User: The target is a DNA-binding transcriptional regulator of the ArsR family, from Hyphomicrobiales. Where does the nanobody sit on it?

Target: MTRRLDEQSINSAATLLSAIENPKRLAILRILIEGEMPVGHLAETVGLSQSALSQHLAKLRNANVVQTRRDAQTIYYFSRSEPVRQILAALEDIFSEPVSKLSHSA

Starting nanobody: EVQLLESGGGLVQPGGSLRLSCAASGFTFKDSLMSWVRQAPGKGPEWVSGIGYRFDGTYYADSVKGRFTISRDNSKNTLYLQMNSLRAEDTAVYYCAKTKTWGSLGGLEYRGQGTLVTVSS

Expert: The site centers on target residues R30 to M37, a helix end and the following loop, flanked by E44, T45, Y76 and the helix carrying R85 to E92. The nanobody approaches mainly through CDR2 and CDR3. All structures and binding outcomes here are computed estimates, and none has been measured. Numbering runs sequentially along each chain, without an antibody scheme.

User: What does G52→L/D56→S do in the nanobody's CDR2?

Expert: It is predicted to be strongly deleterious. G52 grazes target E34, while D56 has no stable contact. The candidate has no reliable pose; leucine may crowd the interface, but the two effects cannot be separated.

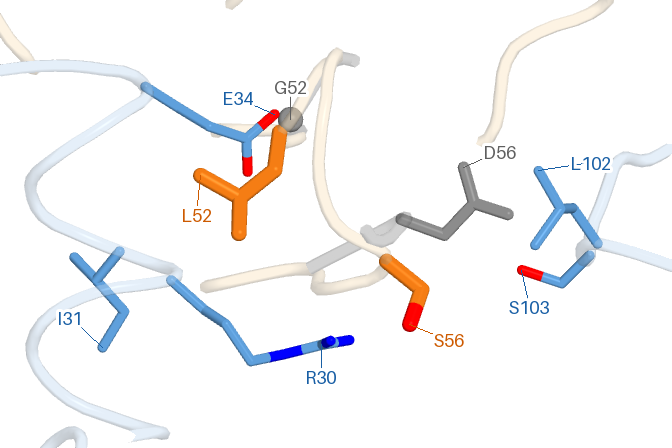
G52→L/D56→S overlaid on the earlier pose near target R30, I31 and E34, with old side chains gray, new ones orange and target residues blue. In every panel, a dashed line is a polar contact in that particular model; only those that persist from model to model count as bonds in the text.

User: And K100→D/W102→R in CDR3?

Expert: Predicted affinity is far lower. Both original residues pair their backbones with target E36, and W102 lies against target I31, G35 and M37. No convincing complex emerges, plausibly because arginine suits that nonpolar patch poorly and aspartate approaches acidic E36.

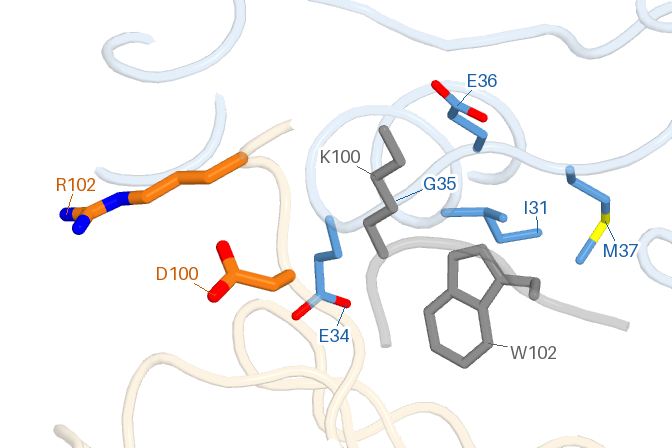
K100→D/W102→R overlaid on the earlier pose near target I31, E36 and M37.

User: How about G57→V/G106→K?

Expert: The calculation favors it, making it the current lead. In CDR2, V57 rests against target R30, where glycine had no lasting contact. In CDR3, K106 brushes target D71 as well as Y76. Added packing or charge attraction could be responsible.

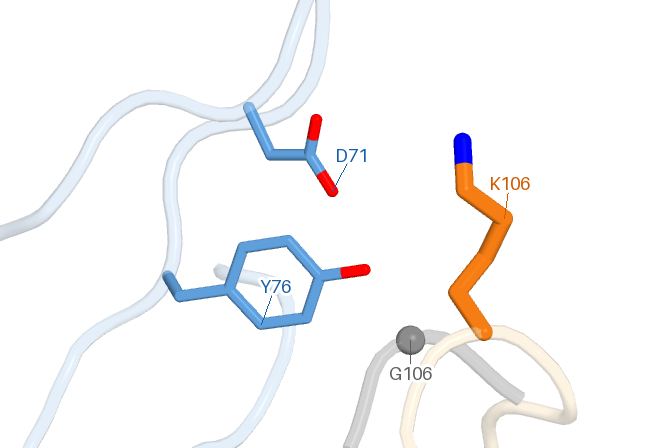
G106→K beside target D71 and Y76.

User: What happens with W102→Y?

Expert: This candidate is much less likely to bind, by the model. Tyrosine keeps the packing partners and hydrogen-bonds to target E34, but loses tryptophan's bond to the target I31 backbone. The indole's size and the position of its NH seem to matter more than the new contacts.

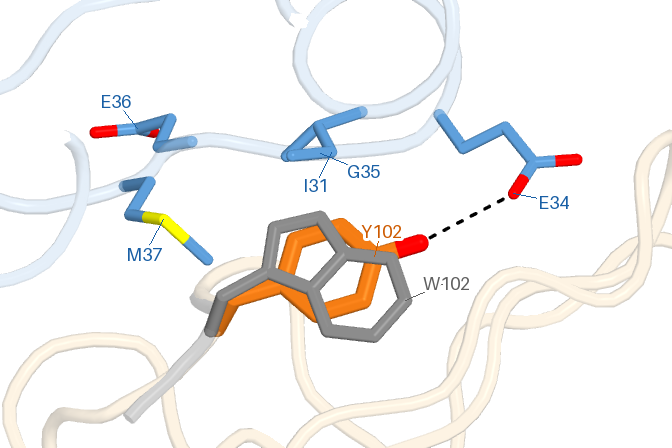
W102→Y among target I31, E34, G35 and M37.

User: And Y53→G/V57→G?

Expert: The pair is strongly disfavored by the calculation. It strips away CDR2 side chains that lean on target E34 and R30, leaving no dependable pose. Lost packing and a floppier loop are both possible causes.

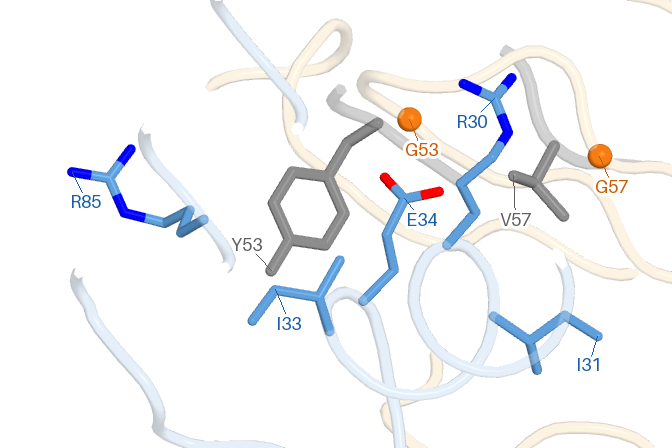
Y53→G/V57→G near target R30, E34 and R85.

User: What about F55→I/V57→K?

Expert: Predicted affinity falls sharply. In the current lead, F55 nestles among target R30, I33, E34 and L88, and V57 also meets R30. The candidate cannot be placed confidently. Isoleucine may underfill the ring's space, and lysine may repel target R30.

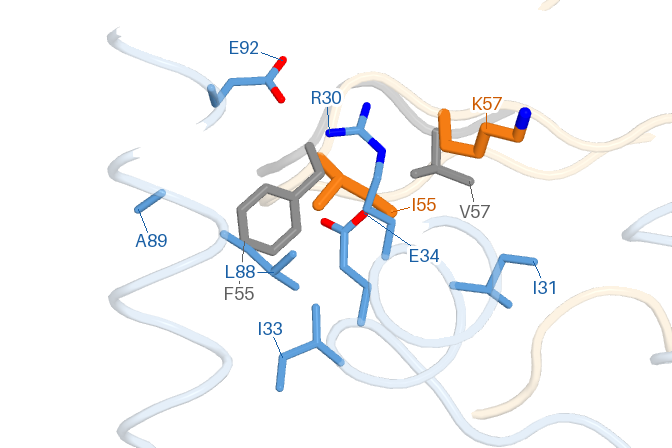
F55→I/V57→K overlaid on the earlier pose near target R30, I33 and L88.

User: How does I51→S/T101→I fare?

Expert: It is predicted to be beneficial and becomes the current lead. Binder position 51, in CDR2, has no stable target contact either way. I101 meets target E36 and Y76 as threonine did, but offers more nonpolar surface. Binder R54 also gains a salt bridge to target D93. This pair alone cannot show which substitution helps.

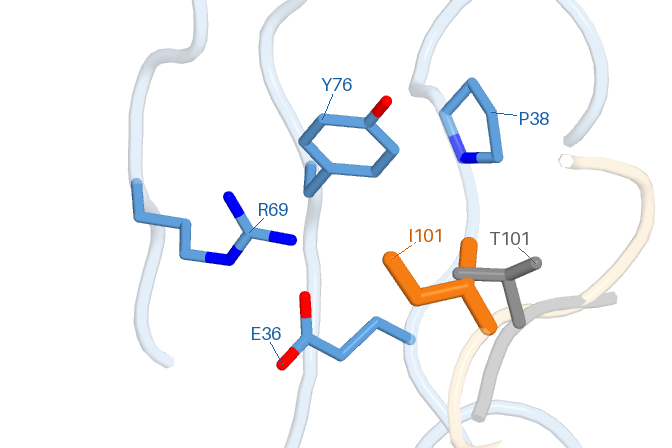
T101→I beside target E36 and Y76.

User: And G52→S/G103→D?

Expert: The model makes binding far less likely. These glycines lightly touch target E34 and H41, respectively, and replacing them leaves no trustworthy pose. Either spot may lack room for a side chain or need glycine's backbone freedom.

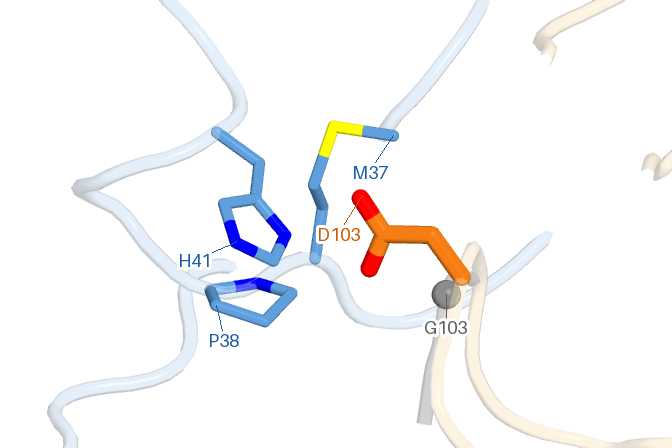
G103→D near target M37, P38 and H41.

User: What does D56→R do?

Expert: Predicted affinity is higher, so this is now the current lead. Neither residue contacts the target steadily. Next door, binder F55 gains packing with target A89 and a backbone hydrogen bond to E34, while binder V57 loses touch with target I31. Direct contacts don't explain the gain, though positive charge might suit the region around target E92.

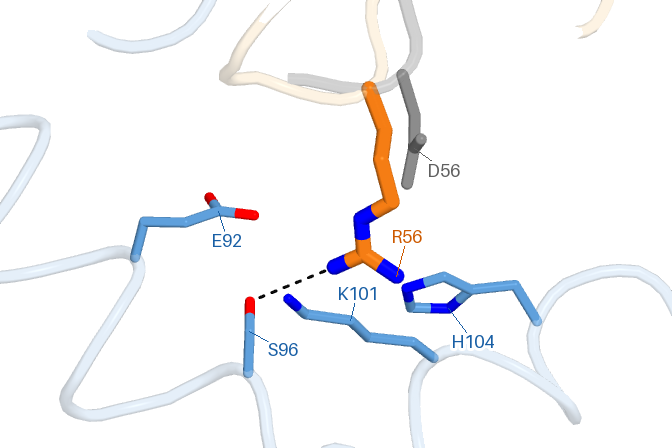
D56→R with target E92, S96, K101 and H104.

User: And R56→T/W102→K?

Expert: The calculation heavily disfavors it. Binder R56 has no steady contact to lose, but W102 has its packing and its bond to target I31. With no credible pose, lysine's poor mimicry of the indole is only a suspected cause.

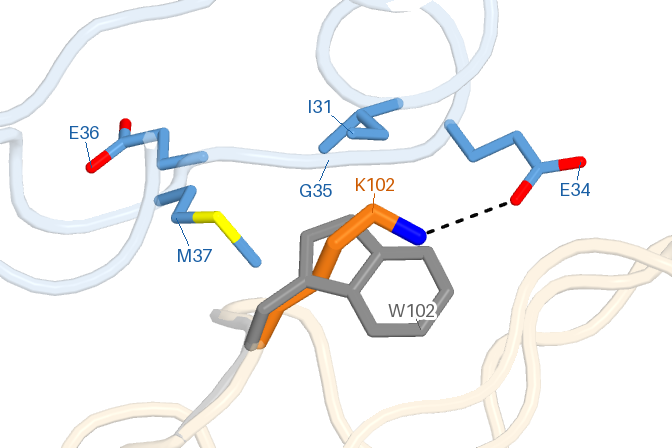
W102→K near target I31, G35 and M37.

User: What about Y59→T/I101→E?

Expert: This is predicted to be highly deleterious. In CDR2, T59 still touches target T45 but no longer reaches M37. E101 forms a salt bridge with target R69 yet sits near negatively charged E36, and binder K65 loses its salt bridge to target E44. Repulsion and lost contacts probably outweigh the new pairing.

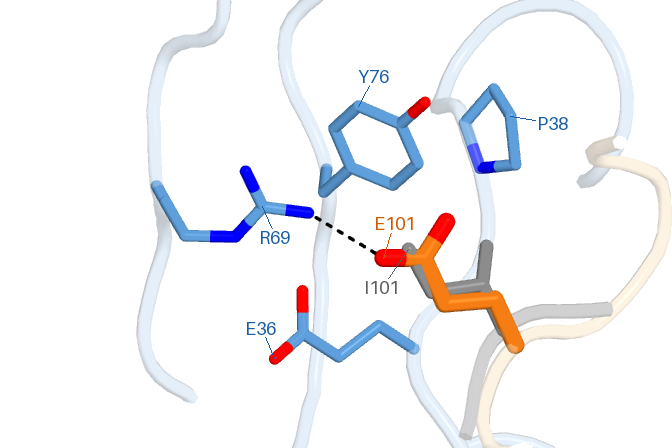
I101→E among target E36, R69 and Y76.

User: How does Y53→G/W102→F compare?

Expert: Its predicted affinity is much lower. G53 keeps the backbone bond to target E34 but gives up tyrosine's packing there and its hydrogen bond to target R85. F102 covers tryptophan's patch but cannot bond to the target I31 backbone. Binder V57 also leaves target R30, and K65's salt bridge breaks. Either substitution could contribute.

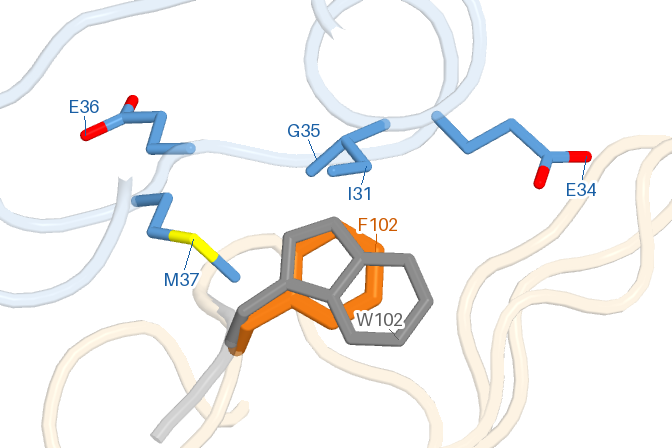
W102→F among target I31, E34, G35 and M37.

User: What if I101→T restores the threonine?

Expert: That is disfavored by the calculation. Both residues lie against target E36 and Y76, and binder S104 even regains a hydrogen bond to Y76. This isolates isoleucine as helpful, presumably through better hydrophobic packing.

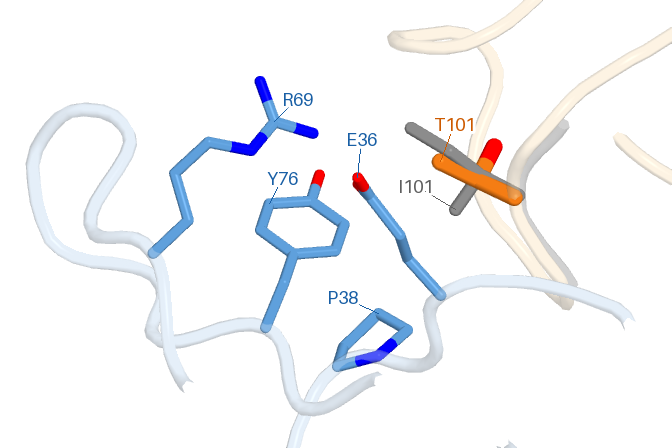
I101→T beside target E36 and Y76.

User: And R54→K/Y59→Q?

Expert: It is predicted to be about neutral, and the current lead stays. K54 preserves arginine's backbone bond to target E34 and its contact with A89. Q59 trades packing against target M37 and T45 for a hydrogen bond to T45, which may compensate.

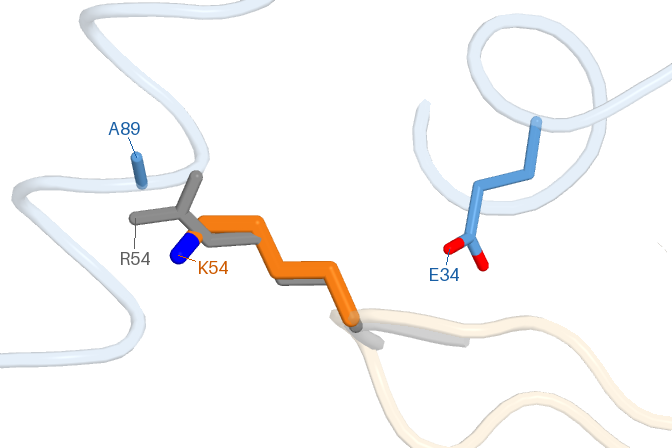
R54→K beside target E34 and A89.

User: What about L33→D/G103→Y?

Expert: Binding becomes much less likely, by the model. Binder L33, in CDR1, skims target E34 and G35, while G103 skims target H41. The candidate's placement is uncertain. Aspartate may repel target E34, and tyrosine may be too bulky.

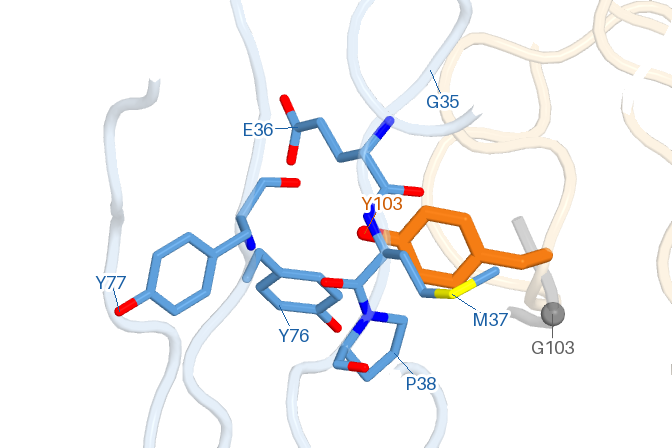
G103→Y overlaid on the earlier pose near target M37, P38 and Y76.

User: And Y53→H?

Expert: The substitution is predicted to be strongly deleterious. Histidine keeps the backbone bond and packing with target E34 and adds another hydrogen bond there, but loses the one to target R85. Tyrosine's larger ring and longer reach appear important.

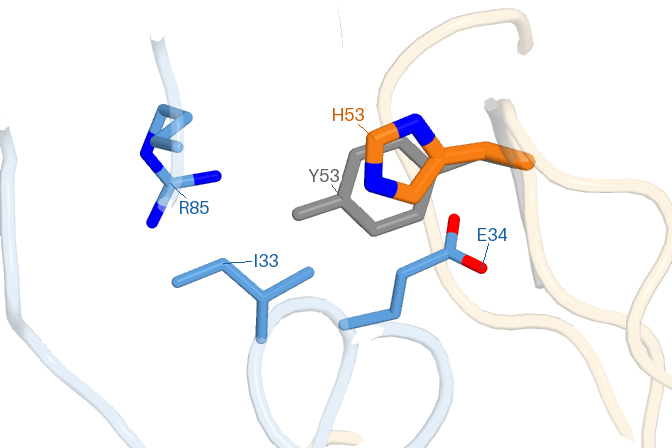
Y53→H near target I33, E34 and R85.

User: Which design comes out best overall?

Expert: The one carrying I51→S/D56→R/G57→V/T101→I/G106→K. Its predicted affinity is far higher than the starting design's, and its interface is modelled with moderate confidence.

Its sequence: EVQLLESGGGLVQPGGSLRLSCAASGFTFKDSLMSWVRQAPGKGPEWVSGSGYRFRVTYYADSVKGRFTISRDNSKNTLYLQMNSLRAEDTAVYYCAKTKIWGSLKGLEYRGQGTLVTVSS

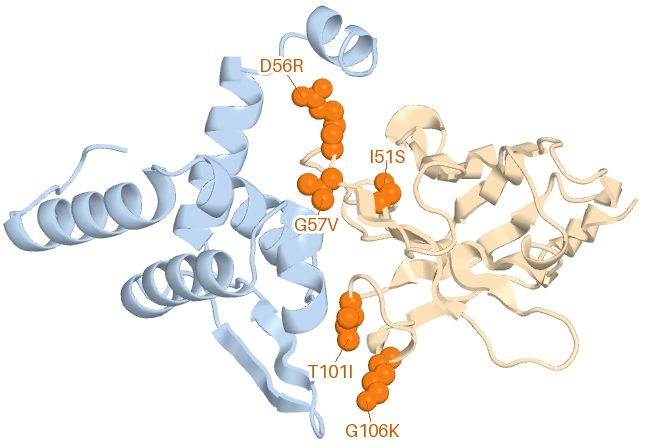
The whole final complex, with the target pale blue, the binder pale orange and side chains that differ from the start as orange spheres.

User: So what does this target want from a binder?

Expert: The predictions favor an aromatic grip around target R30 to M37. Binder W102 covers target I31, G35 and M37 and bonds to the I31 backbone, while Y53 spans target E34 and R85. Binder F55 fits among target I33, L88 and A89, although no candidate isolates it. Backbone hydrogen bonds tie CDR2 to target E34 and CDR3 to target E36.

Around that core, they favor hydrophobic isoleucine at binder position 101 and arginine over aspartate at 56. V57 and K106 are favored as a pair, meeting target R30 and, in the final model, forming a salt bridge with target D71, respectively. Framework K65 pairs with target E44, and binder positions 54 and 59 tolerate lysine and glutamine together.

The predictions argue against replacing W102 or Y53, even with the other aromatics tried. From paired substitutions only, they also caution against side chains at binder G52 and G103, acids at 33, 100 or 101 near the target's glutamates, and lysine at 57 beside target R30.